# Designing a minibinder for valosin containing protein lysine methyltransferase

Target sequence: MAGFVRELERRAGPALRLEQRAAGGVGSVVWDAALVLAKFLETGACPLARRHVLELGAGTGAVGIMAATLGANVTVTDLEELQELLMVNIENNKHLVTGSVRAKVLKWGEDVTEFQPPPDYILMADCIYYEESLEPLLKTLKDLTGPDTCVLCCYEQRTMGKNPEIERKYFELLQRDFELETIPLDKHDEEYRSEDIHILNIHRKSTDKQEMQGGCQKEFQCPDPAIHE

Starting binder, 79 residues: MKKTLYIKAEGMKVTVKYDDEGNFELTQDDPEDLELGAQFEKDLFFNIKVYFGFRKETGETLEEYILDMFDVEIEVEEE

The predicted pose of the binder on its target:
Amino acid sequence: MAGFVRELERRAGPALRLEQRAAGGVGSVVWDAALVLAKFLETGACPLARRHVLELGAGTGAVGIMAATLGANVTVTDLEELQELLMVNIENNKHLVTGSVRAKVLKWGEDVTEFQPPPDYILMADCIYYEESLEPLLKTLKDLTGPDTCVLCCYEQRTMGKNPEIERKYFELLQRDFELETIPLDKHDEEYRSEDIHILNIHRKSTDKQEMQGGCQKEFQCPDPAIHE
Amino acid sequence: MKKTLYIKAEGMKVTVKYDDEGNFELTQDDPEDLELGAQFEKDLFFNIKVYFGFRKETGETLEEYILDMFDVEIEVEEE
């Protein structure tokens, strides 16, 4: 297969080398949202060392593998057909990993028992594109998230055709059960900023007064972005 | 076995050449608005990948999918 390697540079050490596939669906290529999210992780805004991280729709594995080079214990997930590509990319970059990384199949909407307990972080890059997957993705997020889980969702805003409508529907569905906070652009990696690429911090809604007790749960600091429907 | 789509929107012309295995090339003639043209090209490329990943096996053609997703005109040239 003709070499389709994307290099993702790291602040400390050799670049990640990510194989891509010319033929195939969306998961076979490294998208800009994956680069933006991976570089955001590298800023250190989110403590990752020894944390449990699950990536949804990992594609080539760029984001999850970056997290593992930052000390996280990562499970990257995608459909069965992406497992070979994920395993190749894990193998090719395992010498850079300081935490751990493994690949697993996860079809959105299906049973998530093997991924329990809830991870500290869920990573998503460019998962909002196929209308029929929106409800399954929401179910998966609801099944995977605990009260302390931080979901980082990075996506490129697509303005043409029906993509804006698909995005709007997804965020309407999410806001039923989740609070969404935009991470300000000035918190993104300086070289990987784009006004068209957004990172959201997403967490379960507080359903009552229990969170006002303080001291009894993990505390995390998220930017306070304005998110409007 | 290859097909060519000539896709036209206001001020933009894009040619897509593709095969049954999901290989494709996308080229754009000089758009009237460079930024809008670039955005159209990126969004079209992304949606062609979506087609090959999810819609091809349903029997839907690439041109039918693109016509459903975008407000464009398409002229098809087969082998």

The site on valosin containing protein lysine methyltransferase is made largely of loops. The binder's first helix lies across target residues A22 to W31, the aromatic pair Y129 and Y130, and the stretch from E156 to N163. Its second helix meets target K162.

Every structure and binding effect here is computed rather than measured, so read each as a prediction.

## Design 1

Problem: Is the binder with F54→I + T58→I weaker or stronger than the starting one?

Solution: Stronger, by prediction. In the first helix, F54 rests against target Y129 and Y130, whereas I54 meets only Y130, which I58 now grazes. Binder K49 gains a backbone hydrogen bond with target V26 and contact with V29, so the new side chains may let the helix settle better. This becomes the working design.

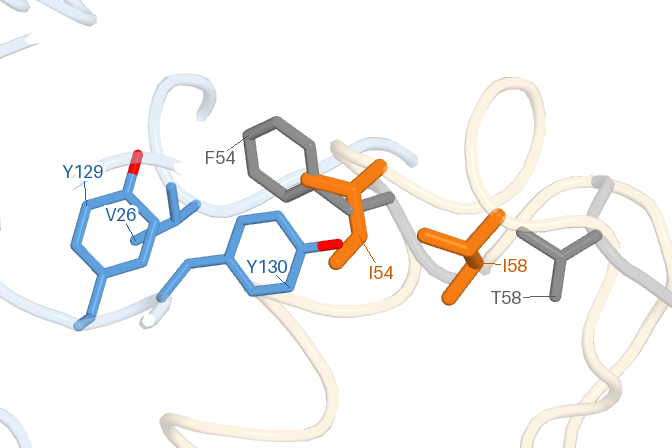
F54→I + T58→I near target V26, Y129 and Y130, with old side chains gray, new ones orange and target residues blue. Each close-up shows one of several predicted models, with close polar atoms joined by dashes; only those that persist from model to model count as bonds in the text.

## Design 2

Problem: We need a binder at least as good as the working design. Does F46→W + I54→V clear that bar?

Solution: Yes, it is predicted to match it. In the first helix, W46 keeps phenylalanine's contacts with target V26, W31, Y129 and R158 and adds D126, while V54 still reaches target Y130. Both substitutions preserve the side chain's character, which may explain the tie. Neither is kept.

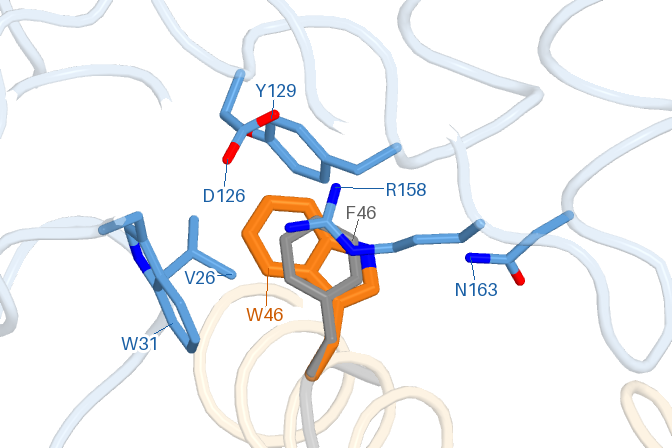
F46→W among target V26, W31, D126, Y129 and R158.

## Design 3

Problem: Does Q39→H + D68→G weaken or strengthen binding?

Solution: Neither; predicted binding is steady. First-helix position 39 gives up a hydrogen bond to target T159 and most contact with M160. Second-helix position 68 loses its salt bridge to target K162 but keeps the backbone hydrogen bond. The lost interactions seem dispensable, and the working design stands.

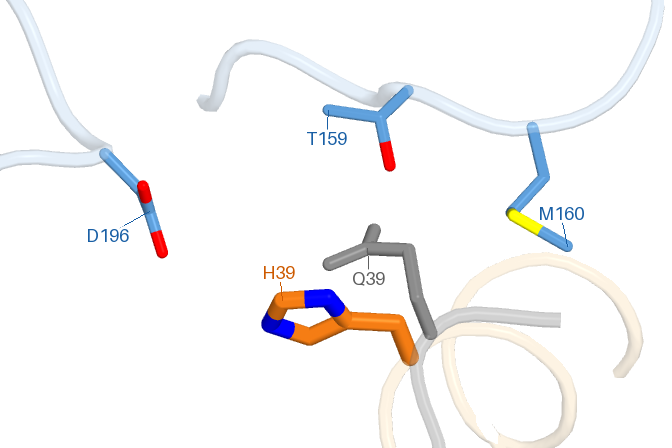
Q39→H beside target T159, M160 and D196.

## Design 4

Problem: Would you keep N47→D + I54→F or drop it?

Solution: Drop it; predicted binding suffers badly. First-helix D47 retains asparagine's hydrogen bond to target N163 but adds a charge. F54 still meets target Y130, while binder K49 loses its backbone bond with target V26 and its V29 contact. Charge, bulk or both could be responsible.

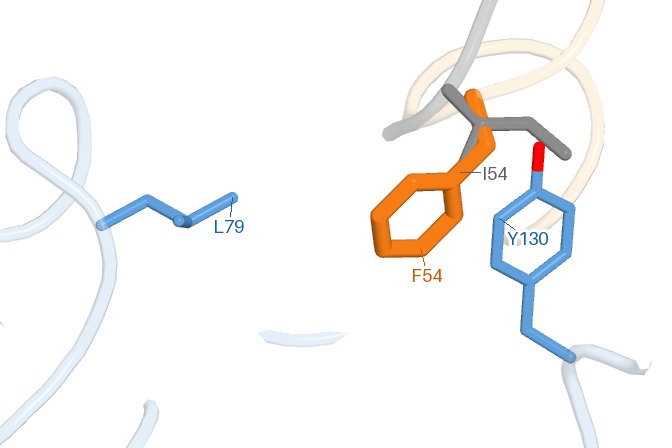
I54→F with target L79 and Y130.

## Design 5

Problem: Should we worry that N23→Y might wreck binding?

Solution: No, it is expected to enhance it. On the binder's third strand, N23 only brushes target A22 and A23, whereas tyrosine lies against both. Its broad ring plausibly covers these small nonpolar residues better. Y23 joins the working design.

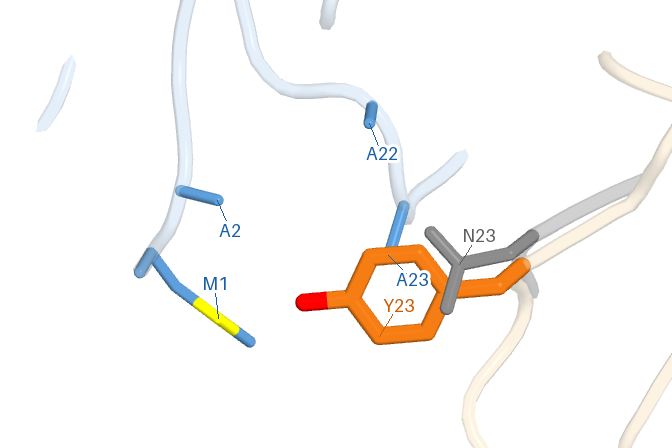
N23→Y beside target M1, A2, A22 and A23.

## Design 6

Problem: Weaker or stronger: the binder with N47→D + K49→Y?

Solution: Weaker, as modelled. D47 still bonds to target N163. In the first helix, Y49 gains contact with target V29 but forfeits lysine's hydrogen bonds to S28 and the backbone of A22 and G24. This pair alone cannot tell us which substitution costs more, and neither is kept.

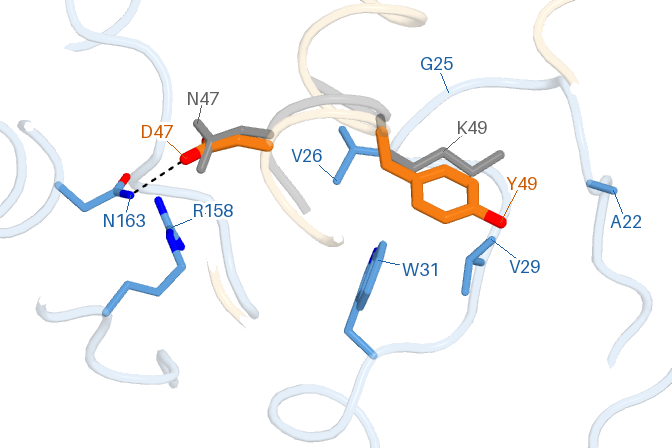
N47→D + K49→Y with target A22, V26, V29, W31 and N163.

## Design 7

Problem: Does K49→H at least equal the working design?

Solution: No, its predicted binding falls short. Histidine keeps target V26 and W31 but loses G25 and the hydrogen bonds to A22, G24 and S28. The short ring apparently offers no new packing in exchange, so K49 stays.

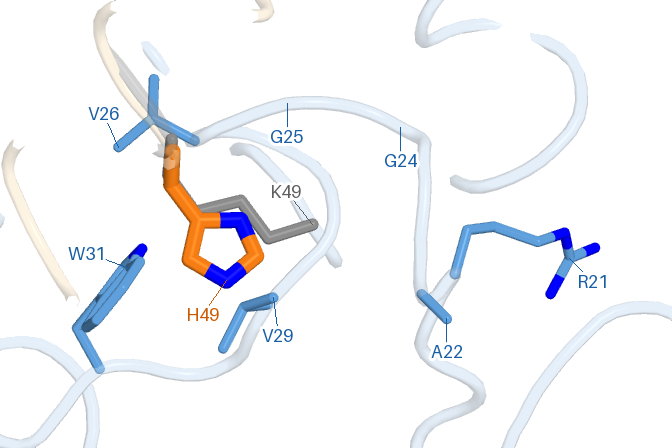
K49→H among target A22, G24, G25, V26 and W31.

## Design 8

Problem: Does F46→Q + M69→N strengthen binding or weaken it?

Solution: It weakens predicted binding greatly and is dropped. Beforehand, F46 nestles among target V26, W31, Y129 and R158, and second-helix M69 leans on target K162. Afterwards, the binder cannot be placed reliably, leaving no contacts to interpret. Lost hydrophobic packing is a reasonable guess.

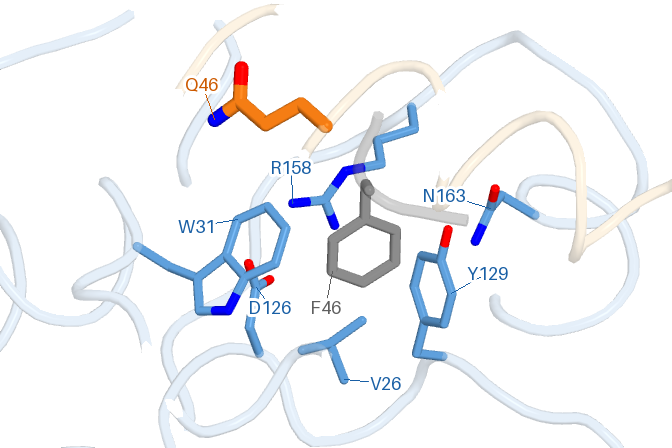
F46→Q with target V26, W31, Y129 and R158.

## Design 9

Problem: Would you keep I58→T or drop it?

Solution: Either way; computed binding doesn't shift. Both side chains merely skim target Y130. Because this reverses half of design 1 without evident cost, F54→I probably supplied that gain. The working design retains I58.

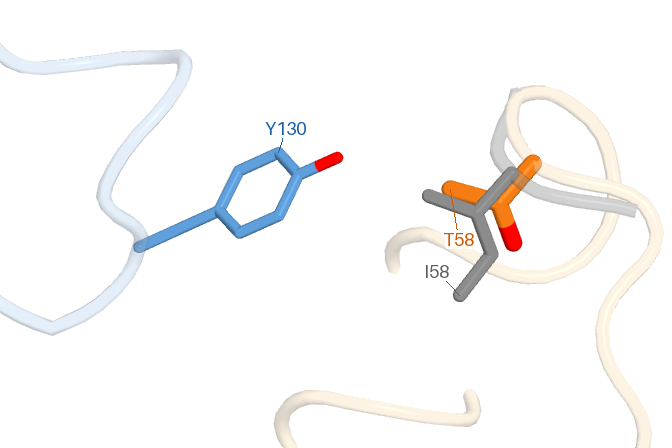
I58→T beside target Y130.

## Design 10

Problem: Is there reason to fear that K8→R + K49→Y spoils binding?

Solution: No, it seems to leave predicted binding alone. Position 8, on the first strand, has no lasting target contact either way. Y49 again trades hydrogen bonds for contact with target V29, keeping G25, V26 and W31. That trade looks even, pointing to N47→D as the likely liability in design 6. The working design is unchanged.

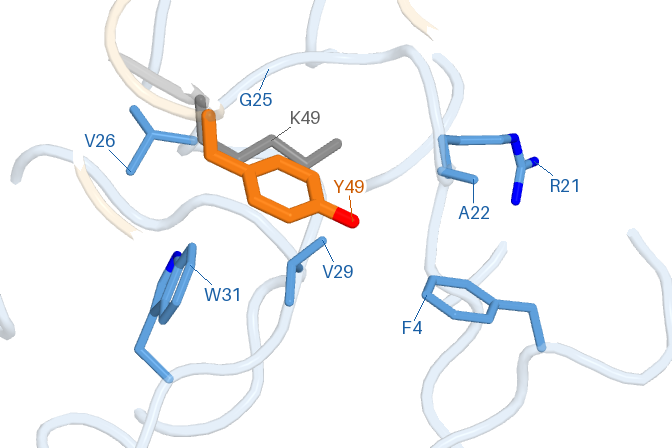
K49→Y among target A22, G25, V26, V29 and W31.

## Design 11

Problem: Is the binder weaker or stronger with E57→D?

Solution: Neither, by prediction. Late in the first helix, E57 touches target Y130 and hydrogen bonds to it, while the shorter aspartate makes no consistent contact. That interaction appears to matter little. E57 stays.

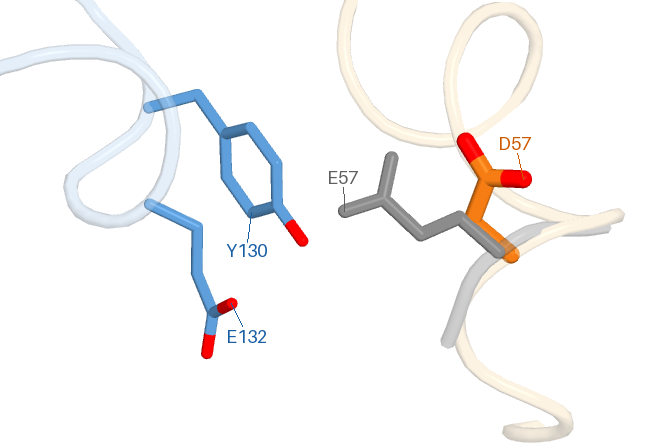
E57→D near target Y130 and E132.

## Design 12

Problem: Does D68→H meet the standard of the working design?

Solution: Yes, it matches it in predicted binding, though it is not adopted. Like glycine, histidine loses the salt bridge to target K162 and preserves the backbone hydrogen bond, suggesting that the charge here is optional.

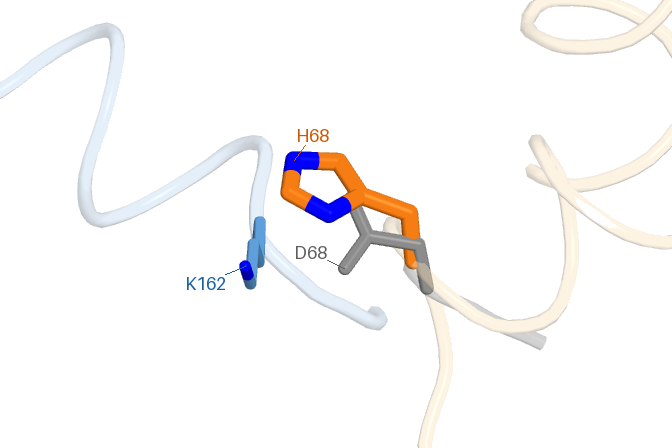
D68→H beside target K162.

## Design 13

Problem: Does K49→S + M69→Y weaken or strengthen binding?

Solution: It weakens modelled binding sharply. Serine loses target G25 and lysine's hydrogen bonds to A22, G24 and S28, while Y69 keeps target K162 and adds I166. Serine may underfill its site, but a penalty from the bulky tyrosine cannot be excluded. Both are dropped.

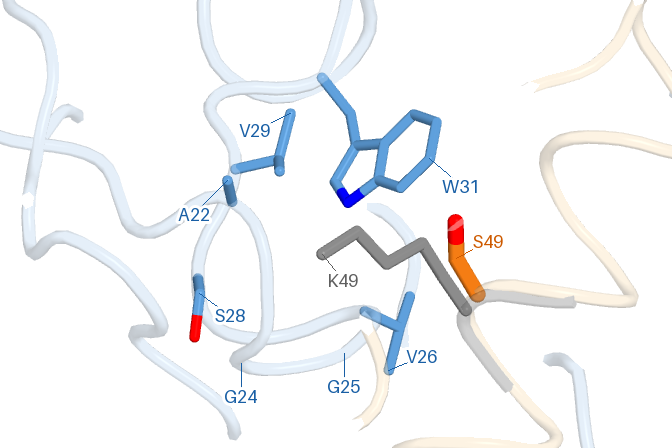
K49→S among target A22, G24, G25, V26, S28 and W31.

## Design 14

Problem: Would you keep or drop F46→D?

Solution: Drop it; predicted binding suffers heavily. Aspartate forms a salt bridge with target R158, but loses V26 and Y129 and sits near the negatively charged E156. The ion pair apparently cannot repay the lost aromatic packing and added repulsion.

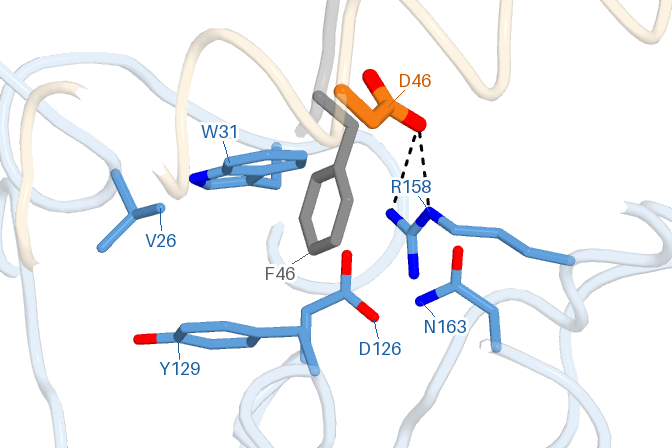
F46→D among target V26, W31, Y129 and R158.

## Design 15

Problem: Should we worry that D43→Y + F46→R might wreck binding?

Solution: Yes, binding is predicted to worsen greatly. First-helix Y43 adds contact with target T159 but loses aspartate's hydrogen bond to the M160 backbone. R46 forms a salt bridge with target D126, yet loses V26 and approaches the positively charged R158. This pocket may disfavor either charge, although Y43 could share the blame. Neither is kept.

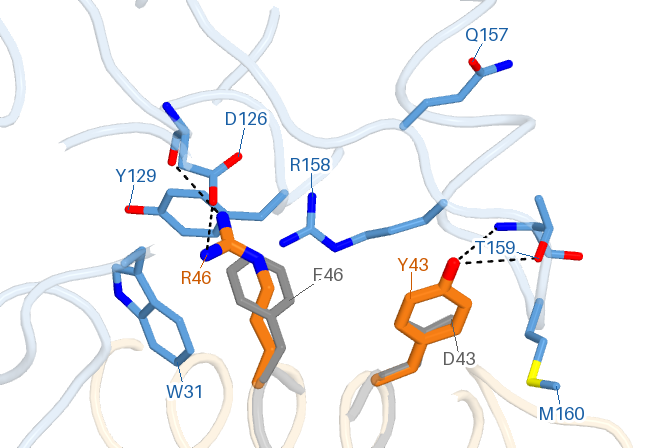
D43→Y + F46→R with target W31, D126, R158, T159 and M160.

## Design 16

Problem: Weaker or stronger: the binder with K49→M + E60→M?

Solution: Stronger, by prediction. M49 gives up lysine's side-chain hydrogen bonds but fits against target G25, V26, V29 and W31, keeping the backbone bond with V26. A long, flexible, nonpolar chain plausibly suits this patch. Loop position 60 makes no lasting target contact before or after, yet nearby binder E57 trades target Y130 for a salt bridge with K107, and binder Y65 reaches Y130. Either substitution could contribute, and both enter the working design.

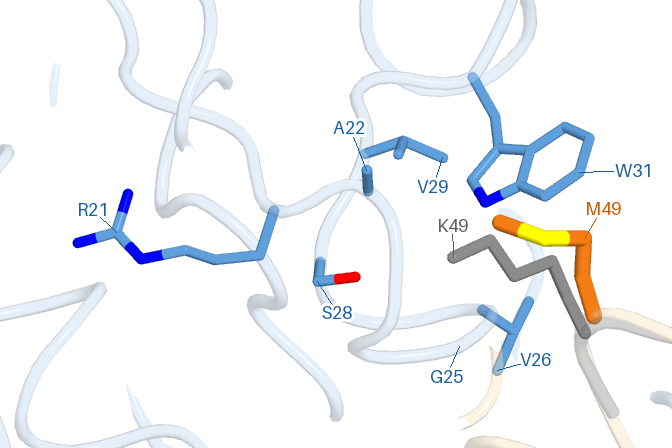
K49→M among target G25, V26, S28, V29 and W31.

## Design 17

Problem: Does G22→V + F52→N clear the bar set by the working design?

Solution: No, its predicted binding falls far short, and it is dropped. Third-strand G22 only grazes target A22 and A23, as first-helix F52 does target G24 and G25. The substituted binder has no dependable placement, so contacts do not explain the loss. The binder's own fold may be disturbed.

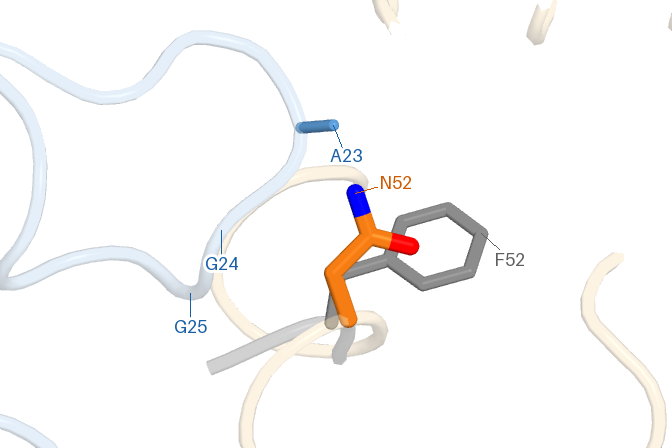
F52→N near target A23, G24 and G25.

## What this target wants

Design 16 is the best overall, carrying N23→Y + K49→M + F54→I + T58→I + E60→M. Its interface is confidently modelled, and its predicted binding is far better than at the start.

Final sequence: MKKTLYIKAEGMKVTVKYDDEGYFELTQDDPEDLELGAQFEKDLFFNIMVYFGIRKEIGMTLEEYILDMFDVEIEVEEE

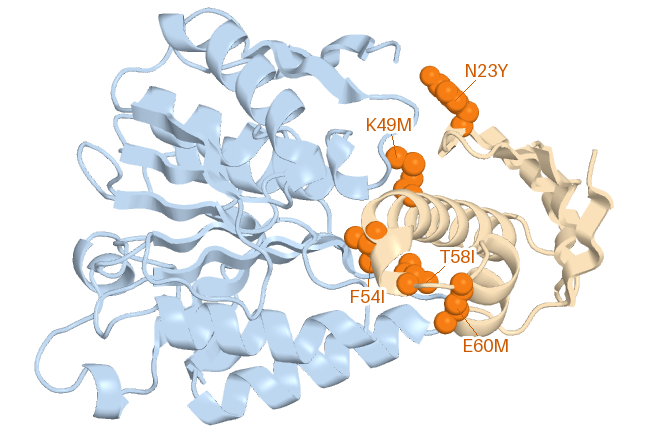
The final complex, with the target pale blue, the binder pale orange and side chains that differ from the start as orange spheres.

The predictions favor a hydrophobic face on the binder's first helix. Position 46 wants an aromatic ring among target V26, W31, Y129 and R158. Position 49 wants reach across target G25, V26 and W31: methionine features in the best design, and lysine or tyrosine also serves. Position 54 suits a branched aliphatic residue against target Y130, and strand position 23 suits tyrosine over target A22 and A23.

Around this core, the best model retains binder L36, F40 and F70 on target M160, along with hydrogen bonds from binder D43 to target T159 and M160, from N47 to target N163, and from the backbone of 68 and 69 to target K162. Binder positions 39, 57, 58 and 68 tolerate the substitutions tried.

The predictions argue against charge at 46, short polar residues at 49 and probably aspartate at 47. They also disfavor the pairs F46→Q + M69→N and G22→V + F52→N. At this site, they generally favor well-fitted packing over an extra salt bridge.